The starting design was a nanobody (VHH) set against a DUF192 domain-containing protein from Alphaproteobacteria, which it met mainly through CDR3.

Target sequence: MNAIFRKAGLALGLSLLAFSAVAQESEDLATIVSGDLRHEFTVEVVDTDETRSRGLMFVEELAPDAGMLFDFFEERPVAFWMQNTLIPLDMLFIKSDGEIARIHENAVPMDRTAIPSGEPVRFVLEIPGGRSAELGLEAGDTLEHPRVGTEAEAAVE

Starting nanobody: ELQLVESGGGLVQAGGSLTVSCAASGRISDFAYVGWSRQAPGKERELVAGIDFDGDTNYADTVKGRFTISRDNAKNTLYLQMNSLKPEDTAMYYCAAYRPESSTILEEYWGQGTQVTVSG

Folding the sequences together gives this model.
């Protein structure tokens, strides 16, 4: 689960000041900005059919500041269910500009009821059930992440 | 791809009844969840009633006991029987279907909606 936090493509030397070799250096960090507060989550980004399909299935625990960020590359209506998911989750449905459109709190483990986004969204952030209420997150708050504001084809690059 | 077409909306007096229908262009029995949502003017769309993969039904608390969802798999048609209608049930009613894209994600399909207006 704690994937590669630091990518090897380390600082090669030239070029962009970007940092070290890791073209996605901050992709493991998702920050939710709520008023004057900033809440950081260490995330795994899932953006292929296979990785989005697996999601957090069979995961038995998730640290309070950990999460999974689903990227669909374009805004579309999406829906989730909790089939084969063993822990409660909060689901933040997020537009392409980073605005949280809707939060579904405490999705029930193993529940097969559809949990729809309610409107087209590009991202879904899953975090431990109850964390959004604990931190006071709400619709209208903003996700900061390198993928926010990118175009689908550019994200593949 | 799946197309959903609602019908049966209209104007009805408070306390009255109405049935709305949703005709699907494909097999609704293959979907993980099929149901009805509604959107009143100035409000968010809300899920009203659904039928899950096992055939179990569920309802929003605001309509429980008054609305009944059903489906006819041979006709690929979903129905919502609405009884004891109240002015606050006035909304555009949308049929929705959710096809498994994966073990975690459902692909969502919507119809264009049918208007239900409850006067009185």
């Amino acid at each position: 689960m704690n994937a590669i936090f630091r990518k090897a493509g380390l600082a090669l030397g030239l070029s962009l000041l970007a940092f070290s070799a890791v073209a996605q250096e901050s992709e493991d960090l998702a920050t939710i900005v709520s008023g004057d507060l900033r809440h950081e989550f260490t995330v795994e980004v899932v953006d292929t059919d296979e990785t989005r399909s697996r999601g957090l299935m069979f995961v038995e625990e998730l640290a309070p500041d950990a999460g999974m960020l689903f990227d669909f590359f374009e805004e579309r209506p999406v829906a989730f269910w909790m089939q084969n998911t063993l822990i409660p989750l909060d689901m933040l449905f997020i537009k392409s500009d980073g605005e949280i459109a809707r939060i579904h709190e405490n999705a029930v483990p193993m529940d097969r009821t559809a949990i729809p986004s309610g409107e087209p969204v590009r991202f879904v952030l899953e975090i431990p059930g109850g964390r959004s209420a604990e931190l006071g997150l709400e619709a209208g708050d903003t996700l900061e992440h390198p993928r926010v504001g990118t175009e689908a084809e550019a994200a593949v690059e | 791809e799946l197309q959903l077409v609602e019908s049966g909306g209209g104007l009805v007096q408070a306390g009255g009844s109405l049935t709305v229908s949703c005709a699907a262009s494909g097999r609704i029995s293959d979907f993980a969840y099929v149901g009805w949502s509604r959107q009143a003017p100035g409000k968010e769309r809300e899920l009203v009633a659904g039928i899950d993969f096992d055939g179990d039904t569920n309802y929003a608390d605001t309509v429980k006991g008054r609305f009944t969802i059903s489906r006819d798999n041979a006709k690929n048609t979903l129905y919502l029987q609405m009884n004891s209608l109240k002015p606050e049930d006035t909304a555009m009613y949308y049929c929705a279907a959710y096809r498994p894209e994966s073990s975690t994600i459902l692909e969502e399909y919507w119809g264009q909606g049918t208007q239900v207006t409850v006067s009185g």

All structures and binding outcomes here were computed, and none was tested by experiment. Residues are numbered sequentially along each chain, not by an antibody scheme.

In CDR3, T104 and L106 made backbone hydrogen bonds with the target's W81 and A79, respectively. Between them, I105 lay against target R52, F70, F72 and F80, while Y98 covered target A79, A114 and P116. CDR1 placed A32 on target W81 and Y33 on target T113 and A114, and D54 in CDR2 formed a salt bridge with target R112. Each variant was built on the baseline, the best design up to that point, and compared with it.

## Variant 1: F53→L + T104→N

F53 in CDR2 had no steady target contact. T104 lay against target F70 and F80 and hydrogen-bonded to the backbone of S53 and W81. Computed binding went up, and both mutations entered the baseline.

N104 kept the backbone pairing, met target M57 and added hydrogen bonds to T85 and the W81 backbone. Framework E44 also traded a like-charge approach to target E119 for a salt bridge with target R102. Since L53 made no steady contact, the amide's extra bonding is the likelier cause, though it was not isolated.

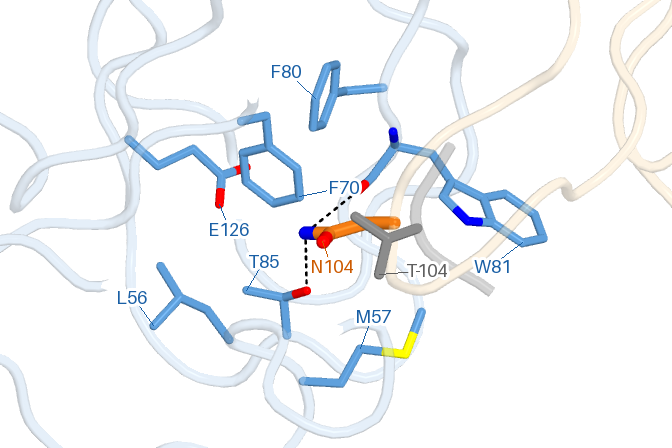
T104→N near target M57, W81 and T85, with the old side chain gray, the new one orange and target residues blue. In every panel, a dashed line is a polar contact in that particular model; only those that persist from model to model count as bonds in the text.

## Variant 2: E101→Y + S103→T

In CDR3, E101 formed a salt bridge with target R76, and S103 grazed target R52, M57 and W81. The variant was predicted to bind worse.

Y101 hydrogen-bonded to target D49, and T103 met target M57 and bonded through its backbone to W81. These gains probably did not repay the loss of the salt bridge and of N104's added hydrogen bonds.

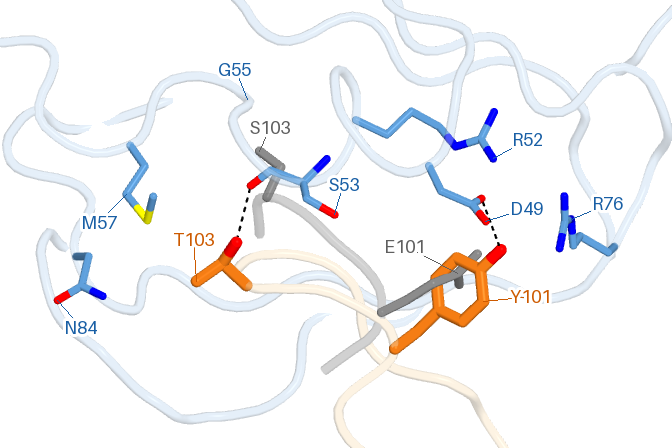
E101→Y + S103→T, with target D49, M57 and R76.

## Variant 3: D52→S + E108→M

D52 in CDR2 brushed target R112, and E108 in CDR3 skimmed target P77, V78 and P116. By the model, the result was less likely to bind.

S52 remained marginal, while M108 settled onto target P77, V78 and A79. The contacts do not explain the decline, although removing acidic groups near the target's arginines may have mattered.

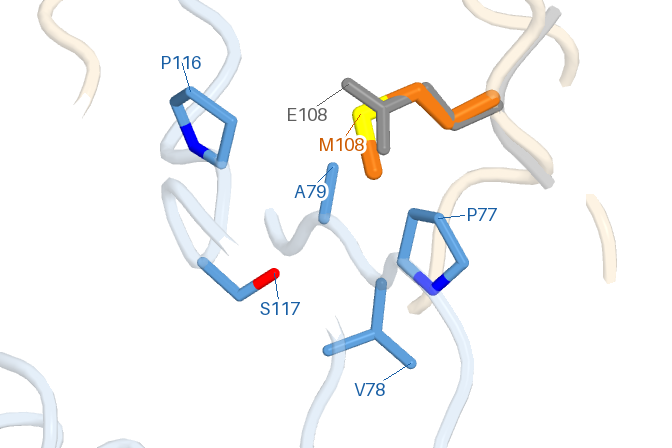
E108→M beside target P77, V78 and A79.

## Variant 4: A32→L + Y33→Q

In CDR1, A32 rested on target W81, and Y33 on target T113 and A114. Computed binding went down.

L32 stayed on target W81, but Q33 replaced the ring's packing with a hydrogen bond to the target's A114 backbone. The binder's D54 and E44 also lost their salt bridges. A flexible amide may cover this surface less well than a flat ring.

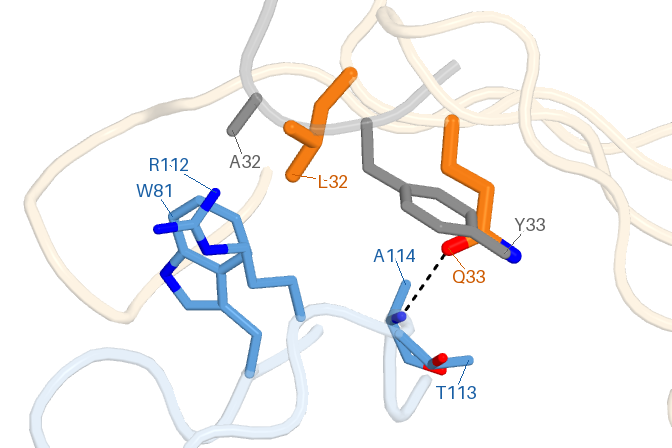
A32→L + Y33→Q, with target W81, T113 and A114.

## Variant 5: A32→K + Y98→V

A32 sat against target W81, and Y98 in CDR3 against target A79 and A114. This pair was predicted to bind far more weakly.

The model could not place the nanobody reliably, so no new contacts could be read. Valine may have been too short to replace the ring, or lysine's charge unwelcome in a close-packed spot.

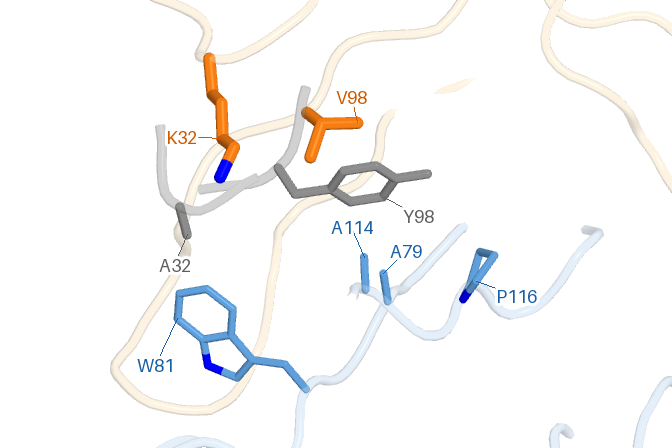
A32→K + Y98→V, with target A79, W81 and A114.

## Variant 6: D54→Y + Y98→G

D54 paired with target R112, while Y98 covered target A79 and A114. Computed binding fell sharply.

No dependable complex emerged. Tyrosine cannot supply aspartate's charge and glycine leaves no side chain to pack, so either mutation could have been responsible.

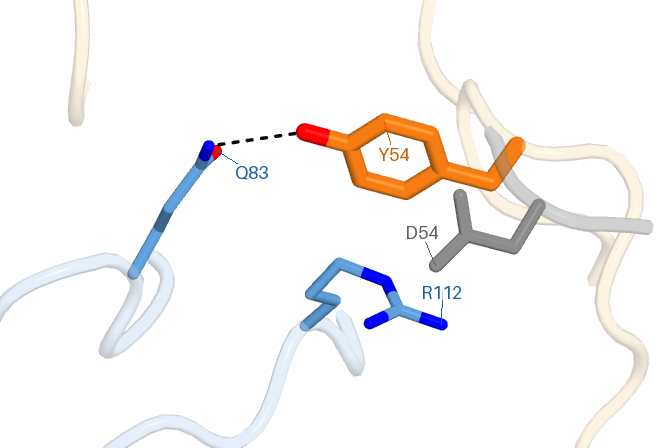
D54→Y near target Q83 and R112.

## Variant 7: Y98→I + S102→G

Y98 lay on target A79 and A114, and S102, further along CDR3, only grazed target R52. The model rated this variant far less likely to bind.

Its position on the target was uncertain. Isoleucine is hydrophobic but lacks a flat face, which suggests that shape mattered at 98, though glycine may also have loosened the loop.

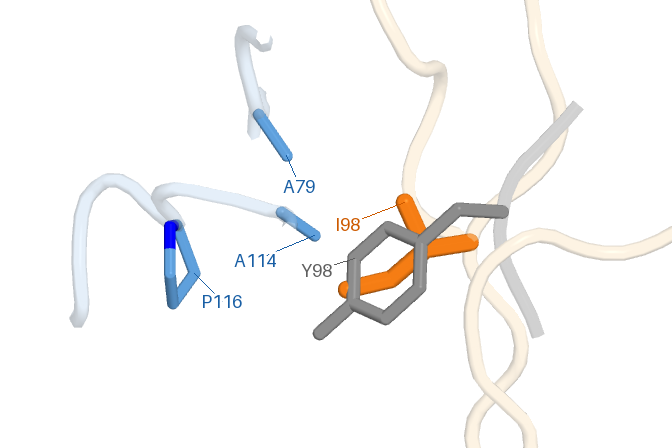
Y98→I, with target A79, A114 and P116.

## Variant 8: N104→H + L106→F

N104 touched target M57 and hydrogen-bonded to W81 and T85. L106 paired with the target's A79 backbone and nestled among A79, F80, W81 and A114. Predicted binding was much worse.

No reliable binding mode was found. Both mutations put larger, rigid rings where the backbones met, and may have crowded them apart.

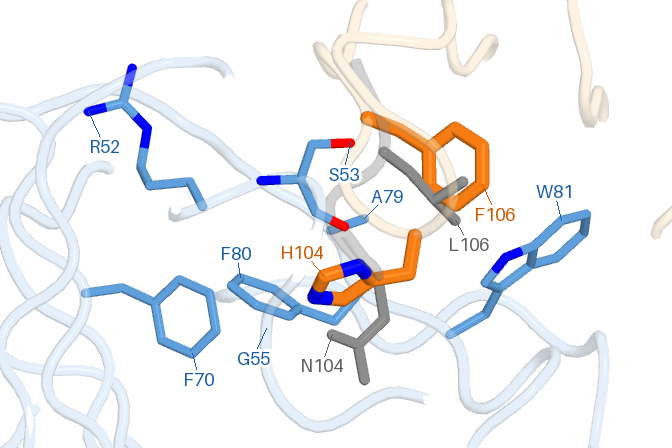
N104→H + L106→F, with target A79, F80 and W81.

## Variant 9: A32→V + Y98→F

A32 touched target W81, and Y98 touched target A79 and A114. The variant was predicted to bind more tightly and became the baseline.

V32 stayed on target W81, while F98 kept the ring's contacts and, along with binder W110, reached target P116. N104 exchanged its added hydrogen bonds for one to the target's R52 backbone. A ring without the hydroxyl plausibly suited this nonpolar patch, and valine offered a little more surface, but their effects were not separated.

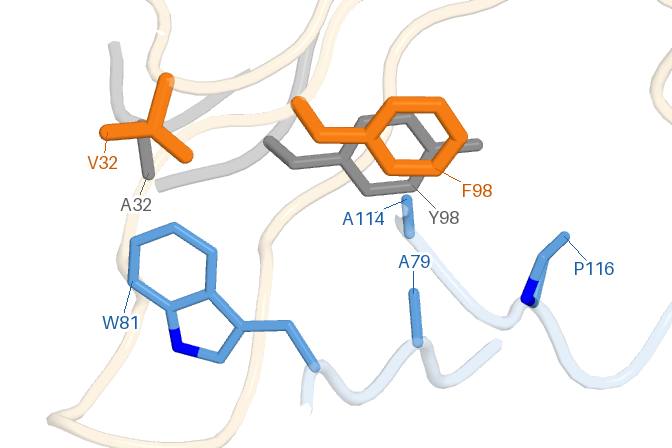
A32→V + Y98→F, with target A79, W81, A114 and P116.

## Variant 10: E101→W + N104→L

E101 held its salt bridge to target R76. N104 touched target S53 and bonded to the backbone of R52 and W81. Computed binding dropped steeply.

W101 leaned on target R76 without pairing charges. L104 kept the backbone pairing and met target S53, G55 and M57, but lost the bond to R52. Hydrophobic contact apparently could not replace these polar interactions.

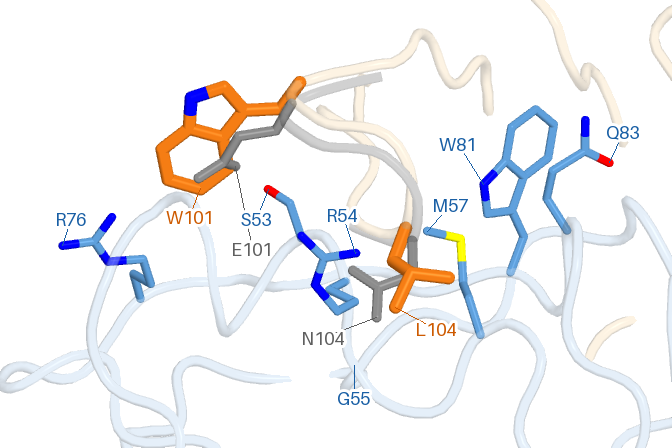
E101→W + N104→L, with target S53, M57 and R76.

## Variant 11: S102→G + I105→V

S102 rested on target S53, and I105 on target R52, F72 and F80. The variant was predicted to bind far worse.

G102 hardly reached target S53. V105 sat among target F70, F72 and F80 but left R52, as did N104's hydrogen bond. A more flexible loop with a shorter anchor may have lost its hold on that target helix.

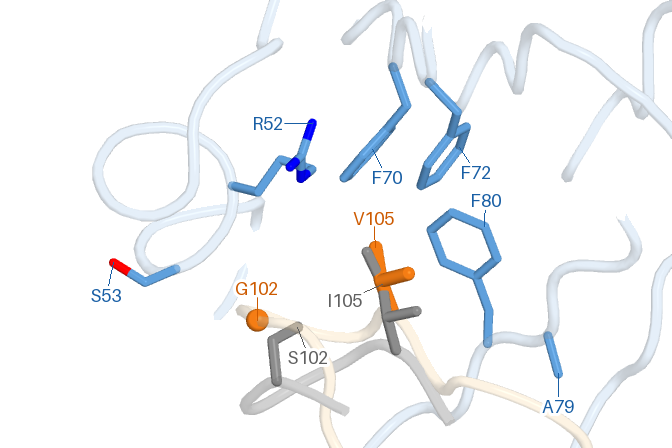
S102→G + I105→V, with target R52, S53, F72 and F80.

## Variant 12: D56→K + S103→G

D56 in CDR2 had no steady target contact. S103 hydrogen-bonded to target S53 and W81 and touched M57. By the model, this variant was more likely to bind, and both mutations were carried forward.

G103 made only faint contact, but neighboring N104 gave up target R52 to lie against W81 and hydrogen-bond to it and to the Q83 backbone. Glycine's backbone freedom may have let the asparagine seat better. K56 found no steady partner, although a longer-range charge effect remains possible.

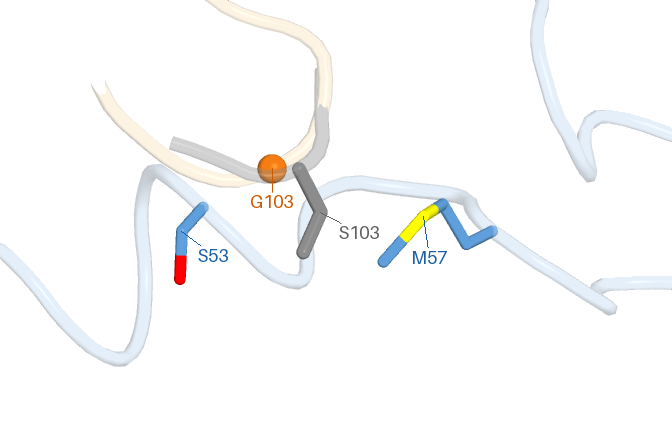
S103→G beside target S53 and M57.

## Variant 13: N104→V + E108→G

N104 now touched target M57 and hydrogen-bonded to W81, Q83 and T85, while E108 skimmed target P77 to A79 and P116. Computed binding went down by a wide margin.

The nanobody shifted, and D54 lost its salt bridge to target R112. V104 met target M57, F70 and F80 but could hydrogen-bond only through its backbone, and G108 had no steady contact. Losing the amide's network probably contributed, perhaps along with added loop flexibility.

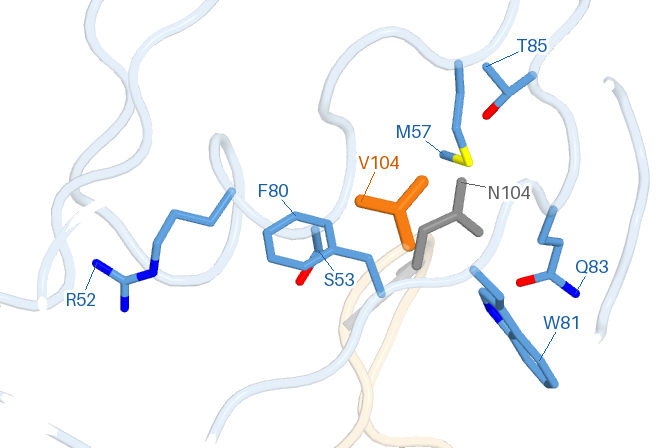
N104→V, with target M57, W81, Q83 and T85.

## Variant 14: I28→L + E107→I

Neither I28 in CDR1 nor E107 in CDR3 had a steady target partner. Predicted binding was essentially unchanged, and the baseline stood.

The replacements also made no steady contact, which probably explains the indifference, though binder I105 picked up target F70.

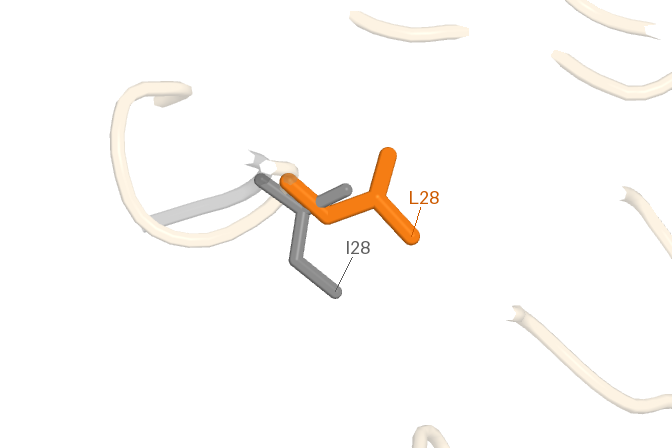
I28→L, with no target residue close enough to be drawn.

## Variant 15: L53→Y + E107→Y

L53 brushed target R112, and E107 had no lasting contact. This variant was predicted to bind much more weakly.

Y53 pressed against target R112 while binder D52 lost its contact there, and Y107 found no partner. The ring may have intruded between the arginine and CDR2, but the contacts do not account for so large a drop.

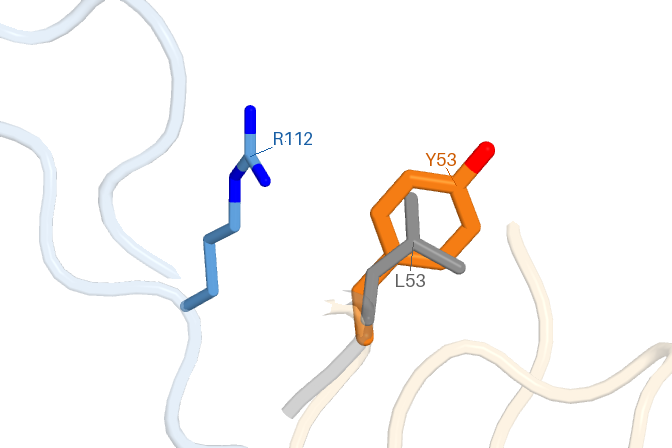
L53→Y beside target R112.

## Variant 16: N58→T + E108→T

N58 in CDR2 lightly touched target T113, and E108 lay at the edge of target P77 to A79 and P116. Computed binding declined.

T58 remained peripheral, and T108 rested on target A79. The contacts offer no clear cause, though the lost negative charge is a candidate.

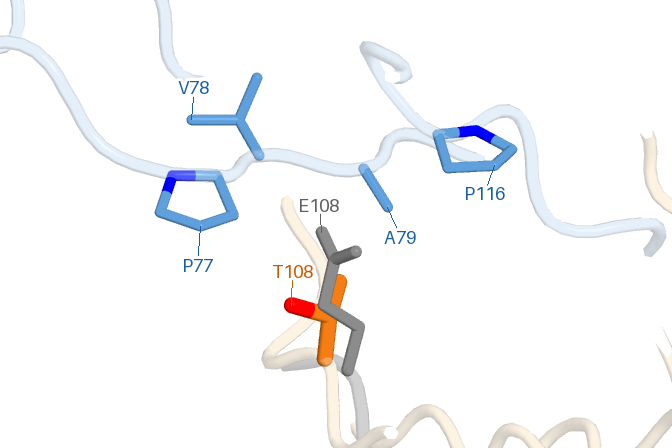
E108→T, with target P77, V78, A79 and P116.

## Variant 17: L106→E + E108→W

L106 sat among target A79, F80, W81 and A114, whereas E108 only skirted target P77 to A79 and P116. The model found this pair far less likely to bind.

It gave no trustworthy placement. Burying a carboxylate in leucine's nonpolar site would be costly, and tryptophan's bulk may have added to the problem.

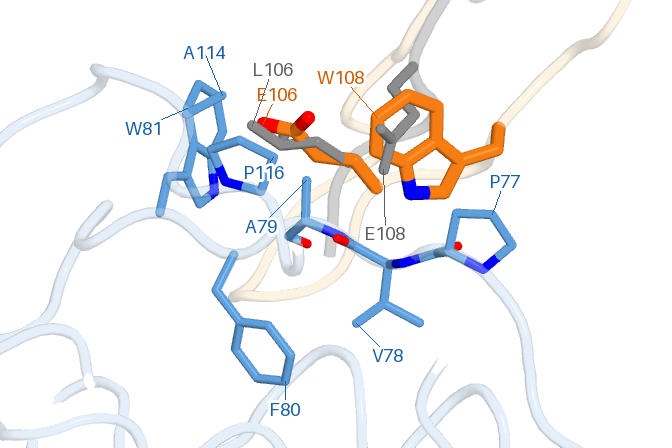
L106→E + E108→W, with target P77, A79, F80 and W81.

## Variant 18: Y33→S + E108→I

Y33 covered target T113 and A114, and E108 made glancing contact with target P77 to A79 and P116. Computed binding went down heavily, leaving the baseline in place.

S33 scarcely reached the target, and binder F98 lost target P116. I108 lay against target P77, V78 and A79, but that apparently could not make up for the missing ring.

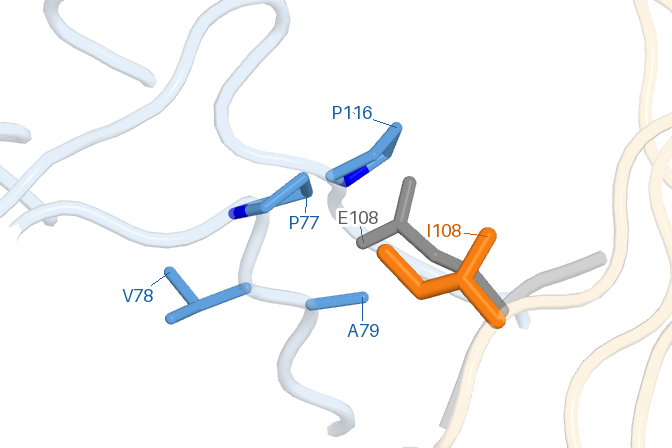
E108→I beside target P77, V78 and A79.

## The resulting design

Variant 12 was the best design overall and was predicted to bind far better than the start, with a confidently modelled interface. It carried A32→V + F53→L + D56→K + Y98→F + S103→G + T104→N.

Final nanobody: ELQLVESGGGLVQAGGSLTVSCAASGRISDFVYVGWSRQAPGKERELVAGIDLDGKTNYADTVKGRFTISRDNAKNTLYLQMNSLKPEDTAMYYCAAFRPESGNILEEYWGQGTQVTVSG

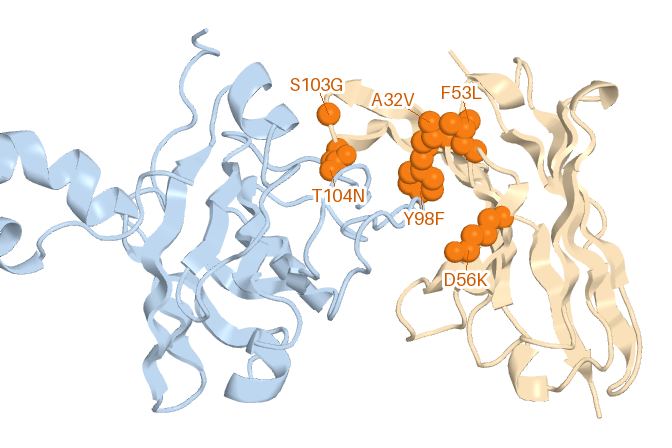
The whole final complex, with the target pale blue, the binder pale orange and side chains that differ from the start as orange spheres.

Because mutations came in pairs, preferences at single positions are inferences. The predictions favored a CDR3 whose backbone paired with target A79 and W81, with hydrophobic I105 and L106 on the surrounding aromatic surface. They favored asparagine at 104, bonding to target W81, Q83 and T85, next to glycine at 103. Around that core, they preferred rings at 33 and 98 over the patch around target A114, a small nonpolar residue at 32, and acidic D54 and E101 facing target R112 and R76.

The predictions argued against removing those rings or salt bridges, placing aliphatic or bulky residues at 104, shortening 105, adding charge or bulk at 106, and using glycine at 102. Every variant that replaced E108 was also predicted to bind worse, even when the new side chain touched more of the target, so extra contact alone was a poor guide.